Q: The target is a DUF1819 domain-containing protein from Halanaerobiales: MKGFDRPLKPEWVYEMIQRLEVGDKLSEHKEELDEVLKELTGKTGKRKVRTVIGRYFLKDLDKPRQRSVQDSLIFRLIKEQQLDEVKPVMLFNLLVKAPILQYFSEQLFNLYERQQEINAAFLRKKAYQRIGERDIARRSLRNFLSTLTDFGILQQQDRKIFIWNKRLIVNEENFINFLKLYSKFYLKSPQISLNDLPEYLLFYFDLPNVREIAQKYNNVHWDYTRRLQAAIVTLY

The starting nanobody, numbered sequentially along its chain, is: QLQLVESGGGLVQAGGSLRLSCTASGSSYNIGWFRQGPGKEREFVAVISRLWDRPYYVDSVKGRFTISRDNAKNTLYLQMNSLKSEDTAVYYCAAVTLSGVNFDYWGKGTRVTVSS

The predicted pose of the binder on its target:
């Protein structure tokens, strides 16, 4: 399982993307992108953040050797929307593309209720037991919790204690984009069973009524099928 | 500005074939076909998914209609075989952007009449 090597701030991703166009080569924009990252003191840290942002927001996951900005749904959305509006989609884009973040999100959902404090030391012990790589587990968990804090999901109370913030509101338009990202990068299938959406989404996001959206956009974005208790969208 | 131009409509006898074309500026849109029969509401016919590059059809045309795309020409085709009188309609090319919400771009339509 690939580790999550640097925490991300939504402001960093957003501001970098405003400075880029489809087809741009990242190597030709390093100084401009590093200005976005000026709060970081080291060149190695800036390079690693650029690498993580490039992996999840700028490049095709299936073509890791490419050097240029790809025309993608997430790139377009970040160009088109205000930061607060697109922030939930940015976070979900990370989740569907990074199995280690999916694992940590499932652990939060399985171990806590939203009114409980989150203990990072306990999570680190669980992560080490599952992952078996002490440094990867420690670093990735720290970066995960920091990233959730910077996206506004969590608030850090002290070194080891986090509490839940209000869920991020996802409007109808961006819920359609959630389903597109989920289909493409998580399921790798056009077919979504709406009953099988990851339950940890309800910890992070205030979602619109899923079945109403499925019906409303039937034959626009998907074929919506109801059979007995199953609700399935087949994305276009 | 996305502009959609349909062509290929006409009069055809039942059992015949017809091919519709839709030319669109830009290659980043989901483009599909809708139709409106006499006295009926507009209905979905077919679309090619941009995200999955796969066709989808309403049940009444499956096996008879084939949608395809020529990306080099920015052209969408609807091959209509084994035509029935129920297929008589004005056929519209329509588009939604990948990040868009609704089909907001529509052509003017091309008339298909299937006679018995």

A: All structures and binding outcomes here are computed predictions, not measurements.

Q: The first step pairs L51→E in the binder's CDR2 loop with G100→N in CDR3. What happens?

A: The pair is predicted to destabilize the complex. In the starting design, L51 rests against target K180 and K184, and the backbone of G100 hydrogen-bonds to target H221. Glutamate might seem a natural partner for lysines, but their long hydrocarbon stems can also suit leucine. The variant has no reliable pose, and neither edit can be blamed alone. The start remains the incumbent, the best design so far.

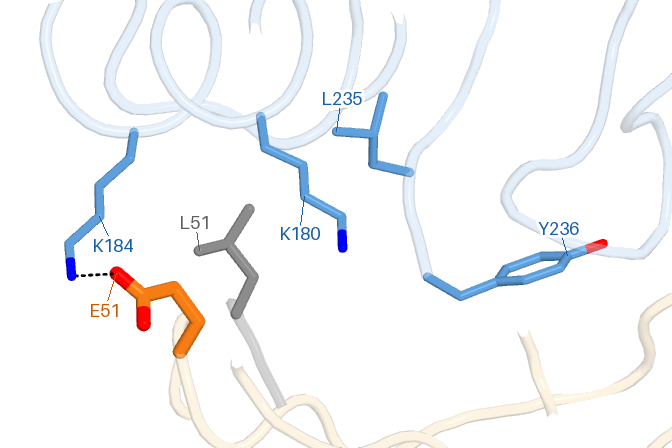
Binder edit L51→E, with the old side chain gray, the new one orange, and target K180, K184, L235 and Y236 blue. Here and below, any dashes link polar atoms that lie close in one sampled model; the discussion ignores those that don't recur across predictions.

Q: What does N102→S do in CDR3?

A: It is predicted to leave stability about the same, so it is not kept. N102 only grazes target Y217 and V220, and serine still grazes V220. Elsewhere, binder Y29 and L98 gain packing on target K180 and E80, respectively, while hydrogen bonds from binder S99 to target E80 and binder V101 to target H221 disappear. These shifts may offset one another.

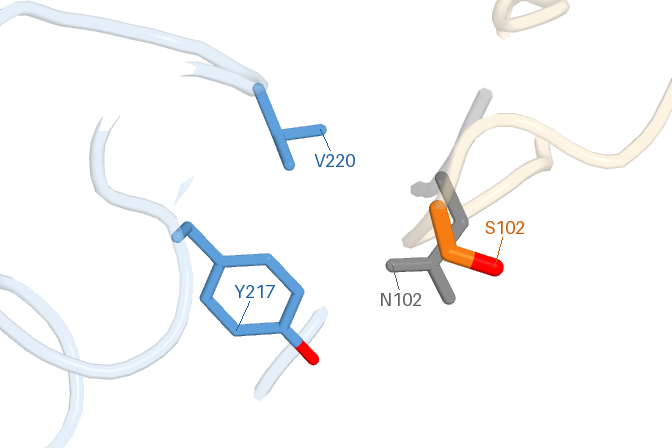
Binder edit N102→S with target Y217 and V220.

Q: How about W52→S in CDR2 with V101→R in CDR3?

A: This step is predicted to destabilize the complex severely. W52 hydrogen-bonds to target S183 and lies across S183, K184, K188, S189 and P190, where a helix gives way to a loop. V101 nestles against target E173 and Y217, with its backbone bonded to H221. No dependable pose emerges, but serine may cover too little surface, and arginine may be too long for valine's place.

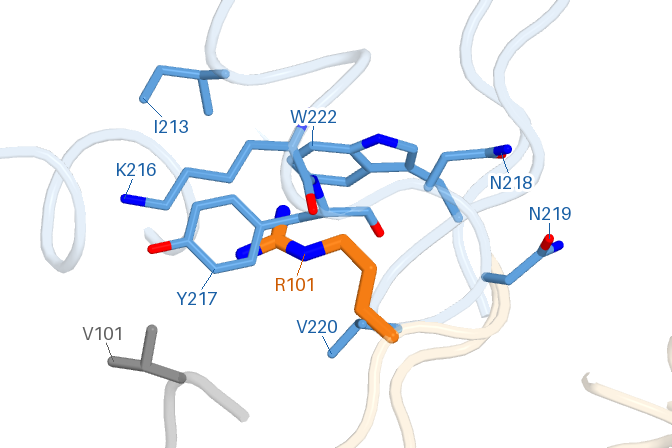
Binder edit V101→R, laid onto the incumbent's pose, with target residues including K216, Y217 and V220.

Q: And W52→F alone?

A: That edit is predicted to destabilize the complex. Phenylalanine remains aromatic but has a smaller ring system and no hydrogen-bond donor in its side chain. Its placement is uncertain, though the result suggests that the target patch around S183 needs more than aromatic character.

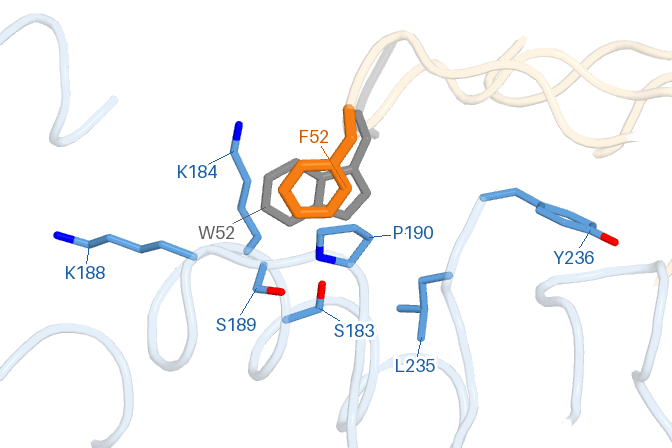
Binder edit W52→F with target residues including S183, K184 and P190.

Q: What comes of S28→R in CDR1 together with L51→V?

A: Together they are predicted to destabilize the complex greatly, and the variant cannot be placed reliably. S28 hydrogen-bonds to target R76, so arginine there could bring like charges together. Valine may also fall short of the target lysines that L51 reaches. Either or both could matter.

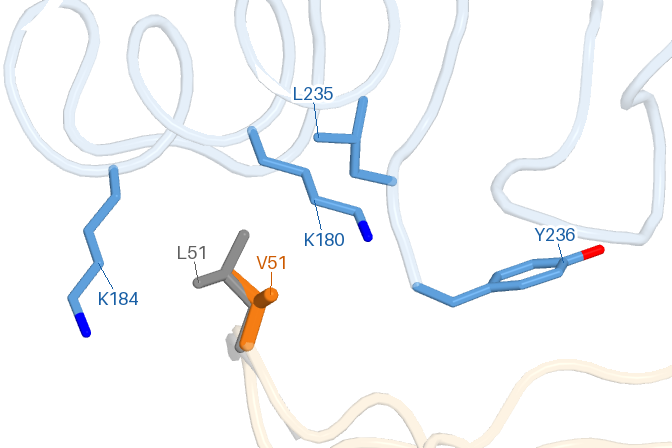
Binder edit L51→V with target K180, K184, L235 and Y236.

Q: Suppose W52→F comes with V47→L, just before CDR2?

A: The combination is predicted to destabilize the complex sharply, again without a trustworthy pose. V47 sits against Y236, the target's final residue. The setback exceeds that of W52→F alone, suggesting that the longer leucine adds a cost, perhaps by crowding that tyrosine.

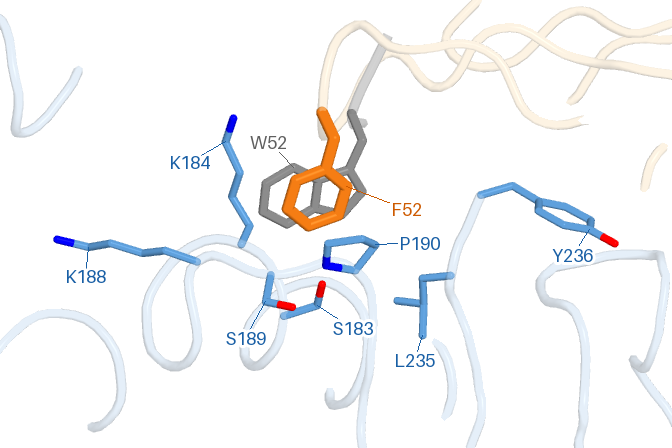
Binder edit W52→F with target residues including S183, P190 and Y236.

Q: What about W52→G with S99→L in CDR3?

A: These edits are predicted to destabilize the complex heavily. Glycine removes the whole tryptophan side chain, and leucine lacks the hydroxyl that suits S99 to hydrogen bonding with target E80. The new contacts are unresolved, so the share of each loss is unknown.

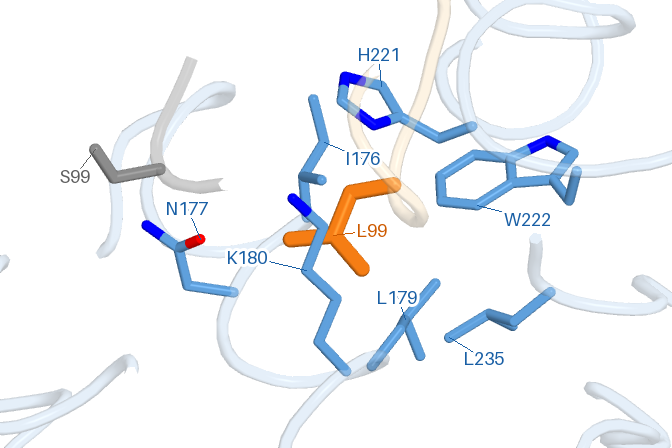
Binder edit S99→L, laid onto the incumbent's pose, with target residues including I176, K180 and H221.

Q: How does L51→I fare on its own?

A: Even this conservative edit is predicted to destabilize the complex. Isoleucine matches leucine in size but branches closer to the backbone. With no reliable pose to inspect, the likeliest inference is that shape matters beside target K180 and K184, which also fits the steps involving valine and glutamate.

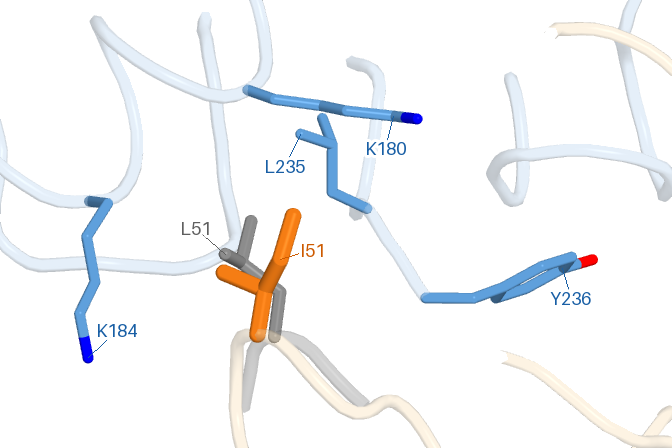
Binder edit L51→I with target K180, K184, L235 and Y236.

Q: What is the effect of V101→Y plus N102→F?

A: The pair is predicted to destabilize the complex, so the start is still the incumbent. Neighboring rings may be hard to accommodate where compact V101 meets target E173 and Y217 and binder N102 makes only glancing contact. The variant's placement is too uncertain to confirm this.

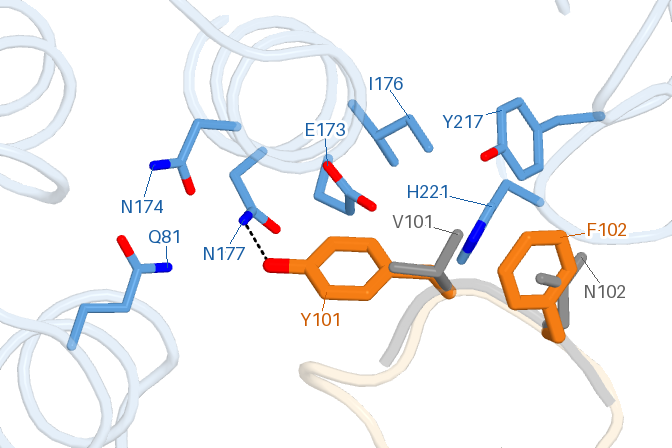
Binder edits V101→Y and N102→F with target residues including E173, I176, Y217 and H221.

Q: And S28→T with G100→E?

A: This step is predicted to stabilize the complex, and the variant becomes the incumbent. Neither new residue holds a steady target contact, so the old hydrogen bonds from these positions to target R76 and H221 are gone. Instead, binder Y29 packs against target K180, and binder N30 hydrogen-bonds to target H221 and the backbone of V220.

Binder F44 also loses its packing on target Y236, binder S49 its hydrogen bond to that residue, and binder Y56 its packing on target T234. The benefit may come from the loops settling differently, but neither edit can claim it alone.

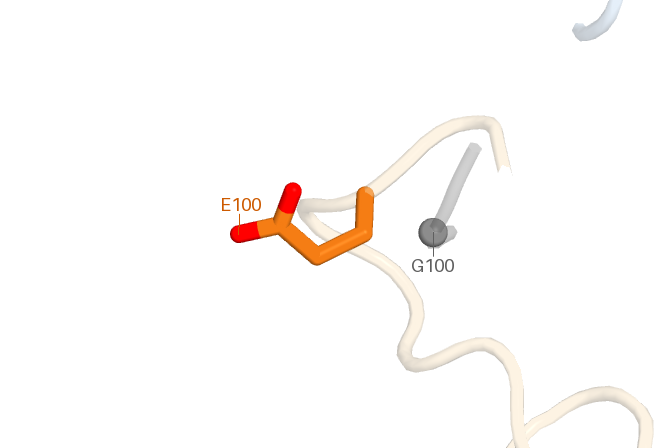
Binder edit G100→E, with no target residue near enough to draw.

Q: From there, what do W52→Y and nearby Y56→H do?

A: They are predicted to destabilize the complex strongly and are dropped. In the incumbent, W52 covers its earlier patch plus target L235 and Y236, while Y56 hydrogen-bonds to target D223 and leans on D223 and Y236. The variant gives no credible pose. Both replacements are smaller and move their polar groups, which may spoil packing and hydrogen bonding together.

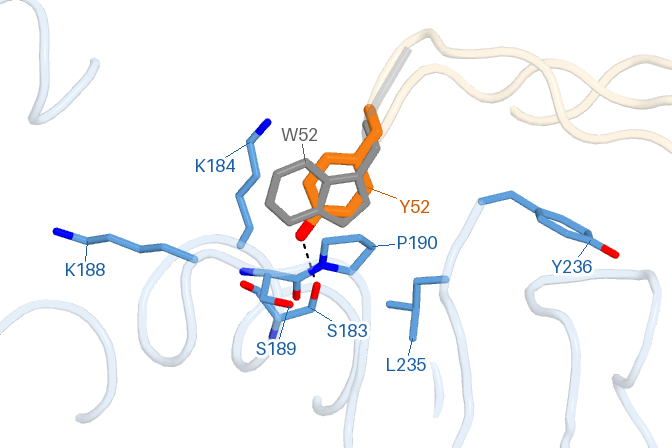
Binder edit W52→Y with target residues including S183, K188, P190 and Y236.

Q: What follows from R54→N in CDR2 with E100→G?

A: The two are predicted to stabilize the complex, and both carry forward. R54 packs against target P190, whereas asparagine only brushes P190, L235 and Y236. Binder position 100 returns to glycine, still without a steady target contact. The contacts do not explain this gain.

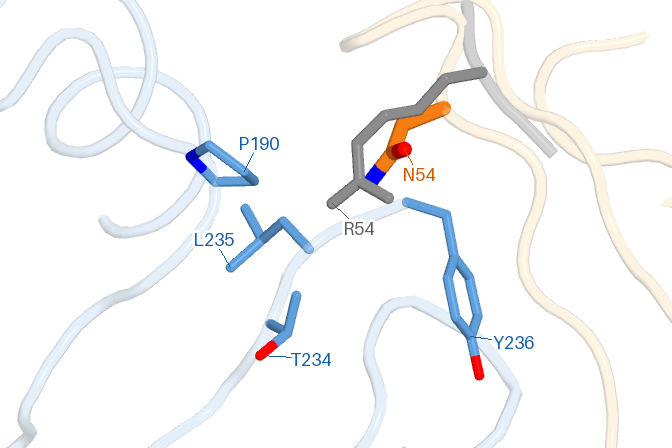
Binder edit R54→N with target P190, T234, L235 and Y236.

Q: How about L98→W in CDR3?

A: Tryptophan is predicted to stabilize the complex, giving a new incumbent. Where leucine touches only target R76, W98 spreads over target D71, S72, L73 and R76. Its broad ring system plausibly covers this junction of loop and helix better. Binder Y29 also gains packing on target L73, and binder S99 regains its hydrogen bond to target E80, although the salt bridge between binder R50 and target D71 is lost.

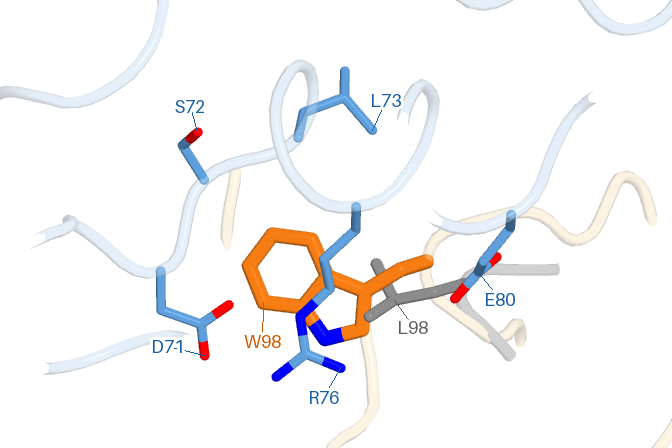
Binder edit L98→W with target D71, S72, L73, R76 and E80.

Q: What happens with S27→G in CDR1 alongside W52→F?

A: That pair is predicted to destabilize the complex greatly, and the incumbent stands. S27 skims target D71 and R76, while glycine makes no lasting contact. F52 packs against target S183, K184, S189 and P190, but lacks tryptophan's hydrogen bond to S183, its backbone hydrogen bond with Y236, and its packing on K188, L235 and Y236. Binder Y29 also loses target L73. The earlier result for W52→F alone points to that edit, though S27→G may contribute.

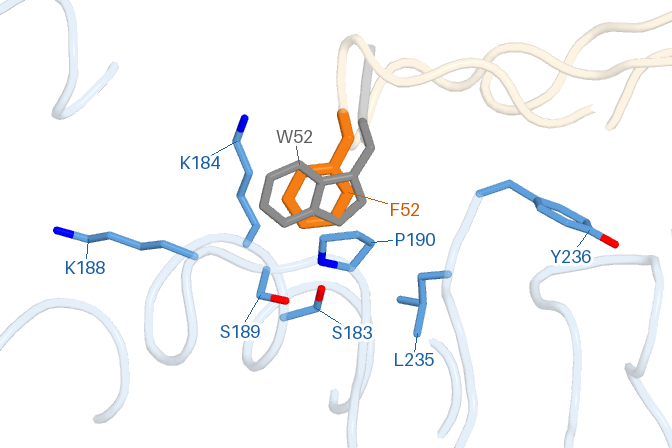
Binder edit W52→F with target S183, K184, K188, S189, P190, L235 and Y236.

Q: Which design ranks best overall?

A: The variant carrying S28→T, R54→N and L98→W has a confidently modelled interface and is predicted to form a far more stable complex than the start: QLQLVESGGGLVQAGGSLRLSCTASGSTYNIGWFRQGPGKEREFVAVISRLWDNPYYVDSVKGRFTISRDNAKNTLYLQMNSLKSEDTAVYYCAAVTWSGVNFDYWGKGTRVTVSS

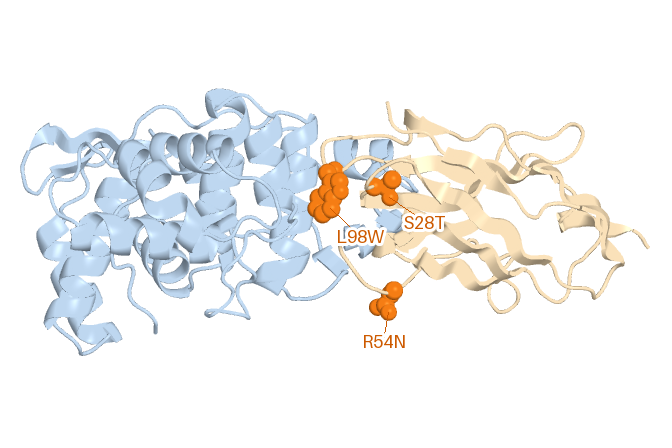
The whole final complex, with the target pale blue, the binder pale orange, and side chains that differ from the start as orange spheres.

Q: What does this target want from a binder?

A: The predictions favor tryptophan at binder position 52, for broad packing and a hydrogen bond to target S183, and at 98, to cover the target surface around L73 and R76. They also favor leucine at 51 against target K180 and K184. Single edits support each of these choices.

Evidence from paired edits is less direct, but favors compact valines at binder 47 and 101, serine at 99 facing target E80, and tyrosine at 56 facing target D223. Binder Y29, N30, S49 and F103 add modelled contacts but are never varied. Binder T28 and N54 belong to the best design without a clear contact role.

The predictions argue against shrinking W52 or reshaping L51, even conservatively, and more tentatively against adding bulk at binder 47 or 101 or placing arginine near target R76.